# A nanobody interface on a ureidoglycine aminohydrolase cupin domain

The surface covered by the nanobody consisted of β-strands bearing hydrophobic side chains, bordered by loops and several charged residues. It belonged to the (S)-ureidoglycine aminohydrolase cupin domain-containing protein from Hyphomicrobiales.

Target sequence: MMPDLIDFDSATTEPTRSAPSQDRILAGDPRWRSWIHFAEGDMTGGEWESTPGRWTIAYDKWEFLRILSGRGVLRRDDGHAIALEPGTTAIIRPGFTGVWEVSETMRKHFLVRHREG

Starting nanobody: EVQLVESGGRLVRTGGSLRLSCAASGFISSIHTMGWFRQAPGKEREVVAAIFSDDDSTWHADFVKGRFTISRDNAKNTVYLQMNSLKPEDTAVYYCAAYVDEEVLISRYGVEYWGQGTQVTVSS

Folding the sequences together gives this model.
Amino acid sequence: MMPDLIDFDSATTEPTRSAPSQDRILAGDPRWRSWIHFAEGDMTGGEWESTPGRWTIAYDKWEFLRILSGRGVLRRDDGHAIALEPGTTAIIRPGFTGVWEVSETMRKHFLVRHREG
Amino acid sequence: EVQLVESGGRLVRTGGSLRLSCAASGFISSIHTMGWFRQAPGKEREVVAAIFSDDDSTWHADFVKGRFTISRDNAKNTVYLQMNSLKPEDTAVYYCAAYVDEEVLISRYGVEYWGQGTQVTVSS
Repeated sequence: MMPDLIDFDSATTEPTRSAPSQDRILAGDPRWRSWIHFAEGDMTGGEWESTPGRWTIAYDKWEFLRILSGRGVLRRDDGHAIALEPGTTAIIRPGFTGVWEVSETMRKHFLVRHREG
Repeated sequence: EVQLVESGGRLVRTGGSLRLSCAASGFISSIHTMGWFRQAPGKEREVVAAIFSDDDSTWHADFVKGRFTISRDNAKNTVYLQMNSLKPEDTAVYYCAAYVDEEVLISRYGVEYWGQGTQVTVSS
């Protein structure tokens, strides 16, 4: 029987580790961990962590996120920005370009929908 | 350009074991993540396991946990899938996949390079 309910708060997946490529890093030495709780069809969901840093992003996917801990800023290229702090909930749409800043190690729950090419 | 060549697929009995190999060549410095997908007849291609270049951390789909293990030999630029306790429902074409984007979240839609596939058939 396959699980039809995934509780992100109790999941025990092992993290994967990564970091932005050097050409994307604007400040710091950010390091990422991802707990991928499911990956099905065009959707991936889980928990993510970043240590402090600042890097560029350009999305070709949808993301729903909720910040669990930490502090930072998500800034669009035209200057519009939102604070990232515990409880912040947002959707990033395909076409977004900007900068992700982390000032205190950040954790979020996320759900991504990938665009088919 | 990157080329991926799978090998090792064959017919095995239920409960058997099999190791698949995927050799990567070409501009392999661009590869951030490698993985295995499978496609059974009439089904969509689905992720089985992935291995990340940063620290060789791995992810395995729930339907193969405890039975399949992904691993890497960086000296040979080769990724393996050790498949144990095989079941008839594991019958599929298995594909090696490579991602170049470090923000990859292990979806078939983010795959930059695919191998040609290797058939695994598990008989009762």

Initially, the binder's CDR2 lay against target T16 to S18, I36 and A39, while CDR3 reached from target P20 and R24 across to F110, V112 and H114. All structures and binding outcomes were computed rather than measured. Numbering is sequential along each chain and follows no antibody scheme. Each trial edited the best binder so far, called the parent.

## 1. Positions 52 and 105

Changing F to E at position 52 and L to V at position 105 gave a variant predicted to bind far worse. Binder F52 had rested on target T16, and binder L105 on target T44, F110 and V112. The variant could not be placed reliably. Both edits plausibly removed hydrophobic contact, but their effects were not separated.

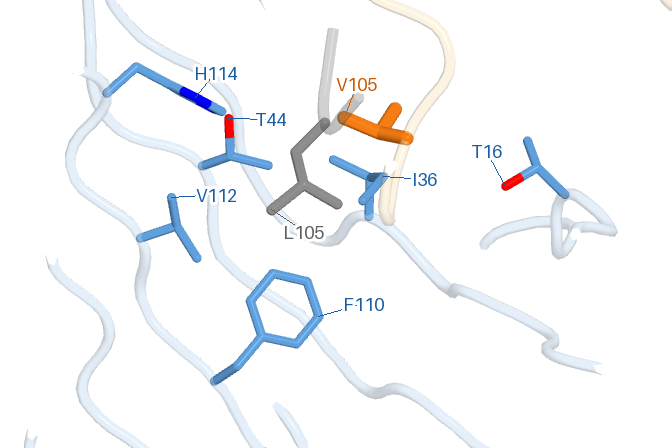
L to V at position 105 near target T44, F110 and V112, with the old side chain gray, the new one orange and target residues blue. Here and below, any dashes link polar atoms that lie close in one sampled model; the text follows the consensus of the predictions, so the two can differ.

## 2. Positions 59 and 106

With W to A at position 59 and I to F at position 106, predicted binding was far worse. Both original side chains had touched target I36 and A39, and the tryptophan had hydrogen-bonded to the I36 backbone. No dependable structure emerged, although alanine cannot supply that bond and phenylalanine may have fitted the shared patch poorly.

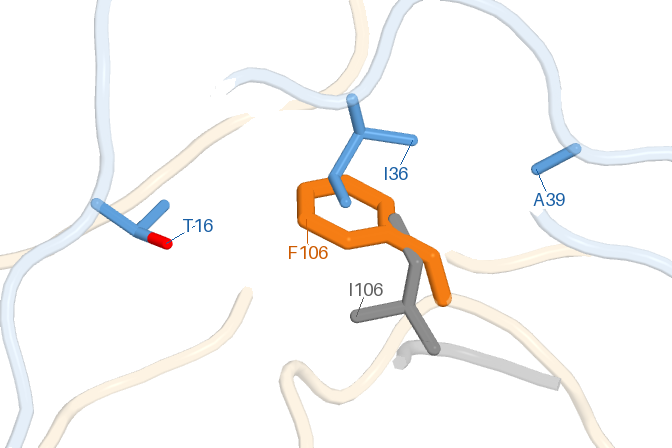
I to F at position 106, beside target T16, I36 and A39.

## 3. Positions 54 and 55

The variant carrying D to N at position 54 and D to S at position 55 was predicted to bind worse. Binder D54 had contacted target R17 and S18, while binder D55 had formed a salt bridge with that arginine. The new arrangement was uncertain, but losing the charge pair offered a reasonable explanation.

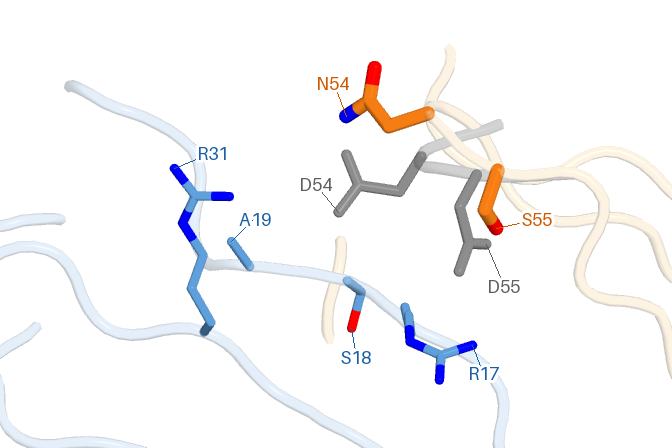
D to N at position 54 and D to S at position 55, near target R17 and S18.

## 4. Positions 52 and 57

Pairing F to W at position 52 with S to R at position 57 made modelled binding much worse. Both parent residues had adjoined target T16, and the serine had hydrogen-bonded to the backbone of target R17. The larger replacements may have crowded this strand, though there was no trustworthy pose to confirm it.

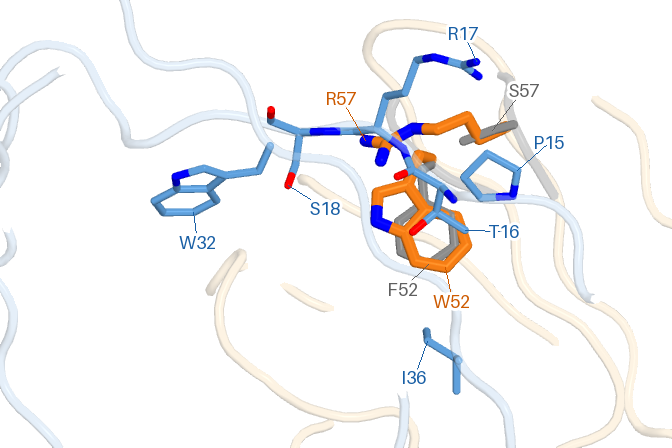
F to W at position 52 and S to R at position 57, overlaid on the parent's pose near target T16 and R17.

## 5. Positions 32 and 58

Edits of H to L at position 32, in CDR1, and T to D at position 58, in CDR2, yielded a design predicted to bind worse. The original residues had only grazed target S18 and T16, respectively, and the variant's placement was unresolved. These marginal contacts did not explain the loss.

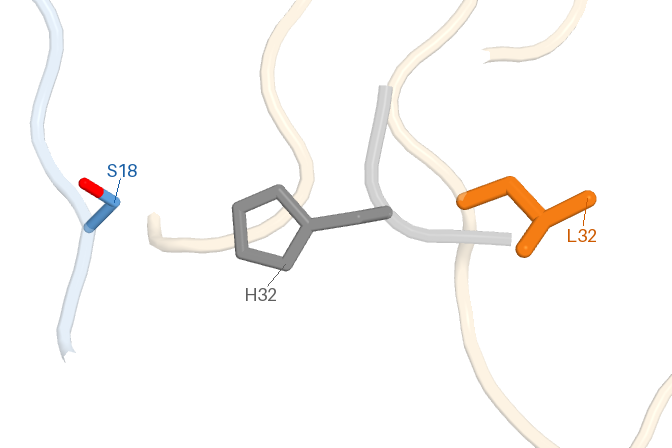
H to L at position 32, overlaid on the parent's pose beside target S18.

## 6. Positions 59 and 103

After W to M at position 59 and E to D at position 103, the nanobody was predicted to bind far worse. Binder E103 had touched target W32 and formed salt bridges with target R24 and K61. The new contacts could not be established. Aspartate may have been too short to reach those charges, and methionine lacks the ring NH that had bonded to target I36.

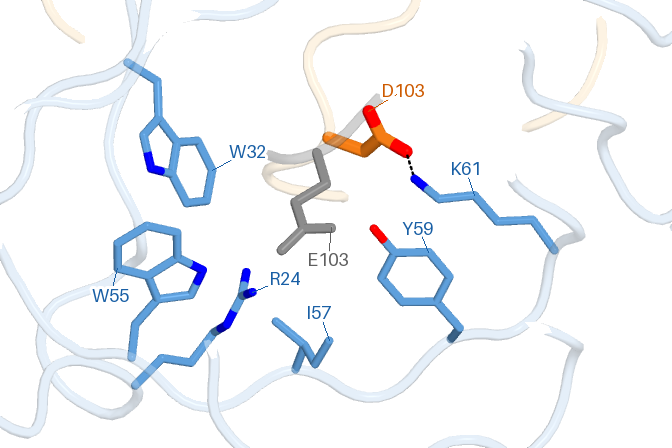
E to D at position 103, among target R24, W32 and K61.

## 7. Position 54

A single edit, D to F at position 54, gave a design predicted to bind better. The phenylalanine kept the aspartate's contacts with target R17 and S18 and extended to A19 and R31. Aromatic rings can lie flat against arginine side chains, so broader packing probably outweighed the lost charge. This variant became the parent.

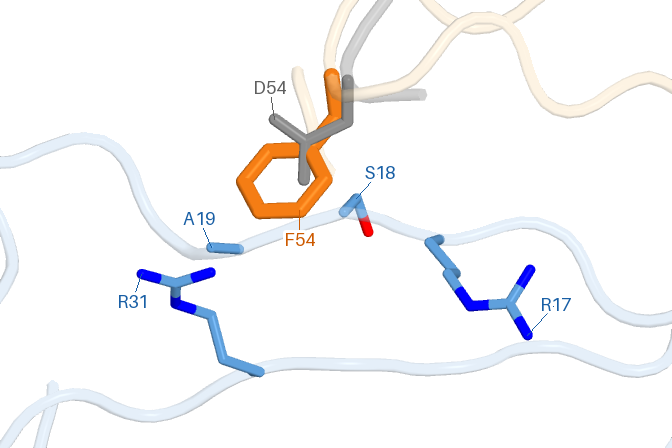
D to F at position 54, with target R17, S18, A19 and R31.

## 8. Positions 52 and 103

Combining F to Y at position 52 with E to F at position 103 worsened predicted binding. Binder Y52 still met target T16, but binder F103 exchanged the glutamate's salt bridges for contact with target W48, K61, K108, F110 and V112. The nanobody shifted, and its S57 and W59 lost their hydrogen bonds to the target backbone. A new salt bridge from binder D101 to target K61 apparently did not compensate.

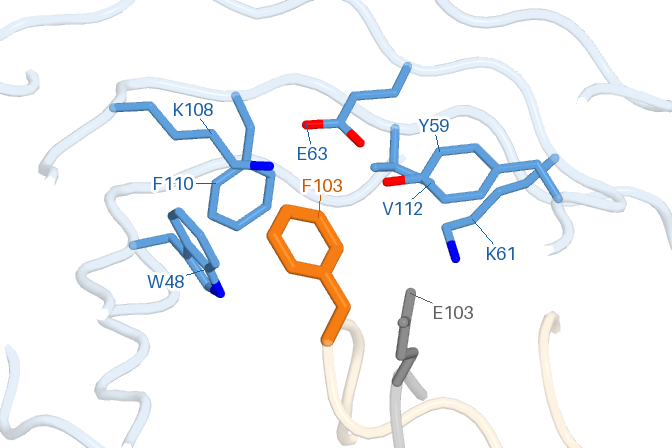
E to F at position 103, near target W48, K61, K108 and F110.

## 9. Positions 102 and 105

With E to D at position 102 and L to Y at position 105, the design was predicted to bind far better. Binder D102 preserved the hydrogen bonds to target S21 and the salt bridge to R24, and also touched W32. Binder Y105 retained the leucine's contacts, including its backbone bond to target T44, while reaching K61. The ring may have covered this hydrophobic patch more fully, but neither edit was tested alone. Both were carried forward.

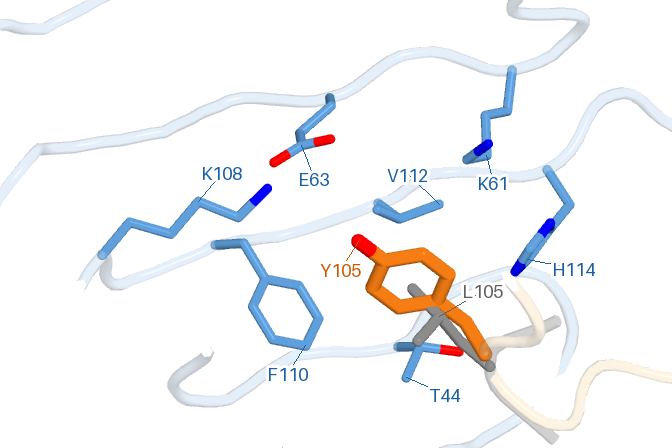
L to Y at position 105, against target T44, K61, F110 and V112.

## 10. Position 109

Changing Y to W at position 109 left predicted binding about the same. The tyrosine had lain against target loop residues D42, H114, R115 and E116, and tryptophan added G41. Either ring seemed adequate for these loops, and the parent was retained.

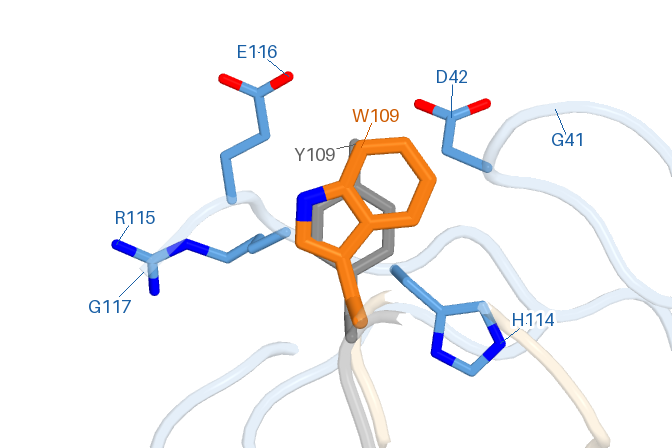
Y to W at position 109, beside target G41, D42 and H114 to E116.

## 11. Position 57

The edit S to W at position 57 produced a variant predicted to bind far worse. Tryptophan contacted target E14, P15, T16 and I36, bonding to the backbone of E14 instead of R17. Despite some new CDR3 contacts, binder D55 lost its salt bridge to target R17, and binder Y105 its bond to target T44. Accommodating the large ring appeared to disturb interactions well beyond its own site.

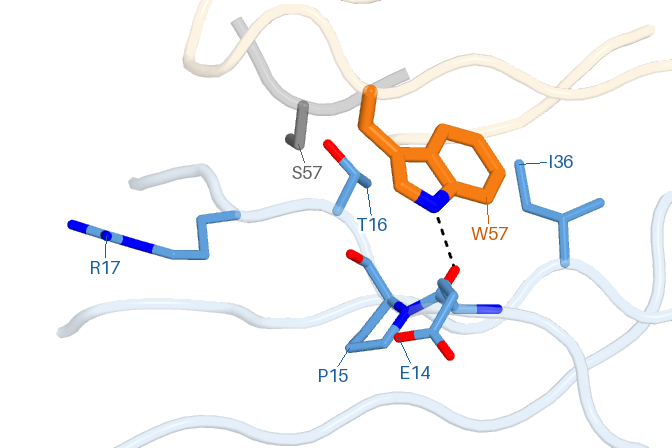
S to W at position 57, alongside target E14 to R17 and I36.

## 12. Position 57

With S to E at position 57, modelled binding was also far worse than the parent's. No reliable geometry was obtained. Together with the arginine and tryptophan variants, this suggested that the close approach to target T16 and the R17 backbone suited a small side chain and tolerated longer ones poorly, whatever their charge.

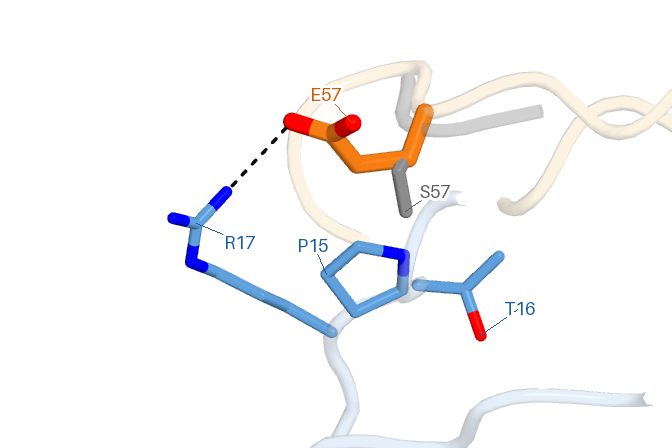
S to E at position 57, near target P15, T16 and R17.

## 13. Positions 59 and 109

A design bearing W to M at position 59 and Y to H at position 109 was predicted to bind much worse. Methionine touched target T16 and I36 but lost the A39 contact and the I36 hydrogen bond. Histidine kept target D42 and H114 but no longer reached R115 or E116. New hydrogen bonds from CDR3 to target K108 and G41 seemingly could not offset these losses.

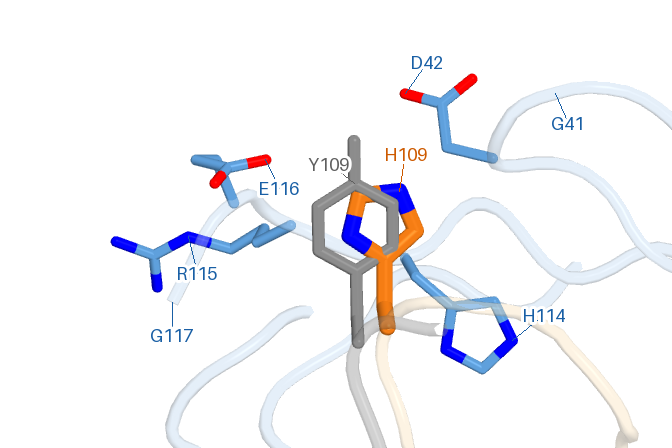
Y to H at position 109, with target D42, H114, R115 and E116.

## 14. Positions 59 and 109

When W to V at position 59 accompanied Y to H at position 109, predicted binding fell sharply. The complex could not be modelled with confidence, but valine has neither tryptophan's breadth nor its hydrogen-bond donor for target I36. Every replacement of binder W59 had fared badly, although always alongside another edit.

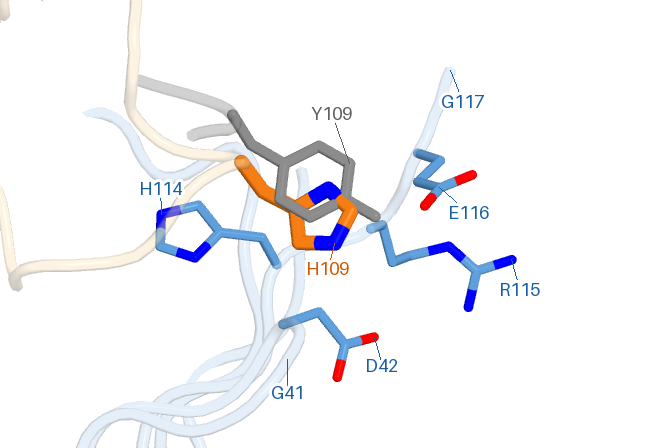
Y to H at position 109, near target G41, D42 and H114 to G117.

## 15. Positions 106 and 110

Introducing I to L at position 106 and G to E at position 110 gave a nanobody predicted to bind better. Leucine kept target I36 but left A39, while glutamate met target H114 where glycine had made no consistent contact. Binder R108 gained contact with target G41, and binder D102 lost target W32. Wider coverage of the target loops may have helped, though the edits were not separated. Both were kept.

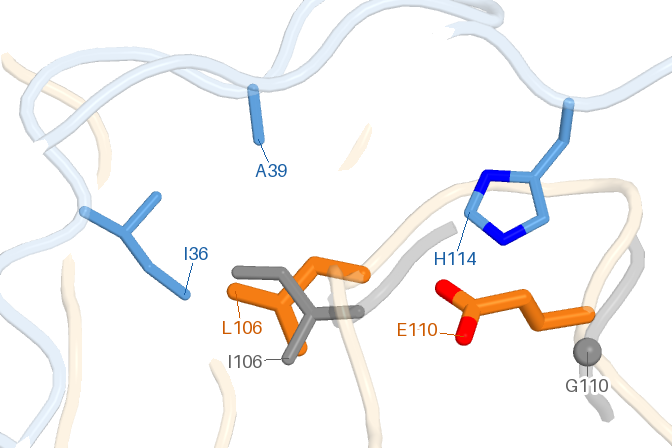
I to L at position 106 and G to E at position 110, with target I36, A39 and H114.

## The best design and what the target favored

The design from trial 15 ranked highest and was predicted to bind far better than the start, with a confidently modelled interface. It differed from the start in carrying F54, D102, Y105, L106 and E110.

Final nanobody: EVQLVESGGRLVRTGGSLRLSCAASGFISSIHTMGWFRQAPGKEREVVAAIFSFDDSTWHADFVKGRFTISRDNAKNTVYLQMNSLKPEDTAVYYCAAYVDDEVYLSRYEVEYWGQGTQVTVSS

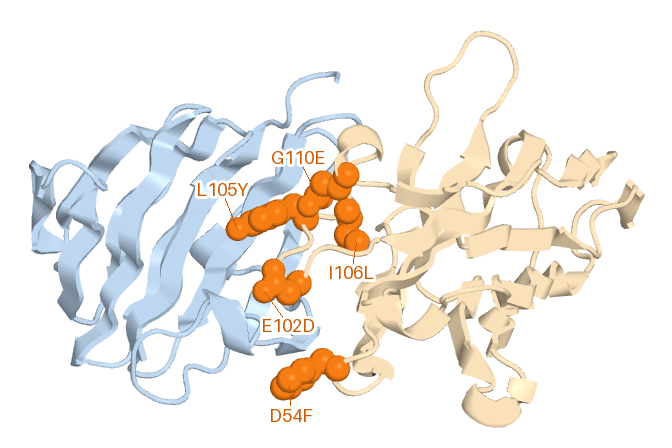
The final complex, with the target pale blue, the binder pale orange and side chains that differ from the start as orange spheres.

In the binder's CDR2, single edits gave the clearest evidence: the predictions favored an aromatic F54 against target R17 and R31, and a small S57 bonding to the R17 backbone. Paired edits supported keeping binder F52 on target T16, an acidic D55 beside target R17, and W59 for packing and hydrogen bonding at target I36.

In CDR3, where the gains came from pairs, the predictions favored acidic D102 and E103 around target R24, an aromatic Y105 over target F110 and V112, and an aliphatic L106 on target I36. Near target H114, they favored tyrosine or tryptophan at binder position 109, with glutamate at 110 in the best design.

They argued against enlarging binder residue 57, shrinking W59, or removing the charges at 55 and 103. Extra contact tended to improve predicted binding when the existing hydrogen bonds and salt bridges survived, and not when it displaced them.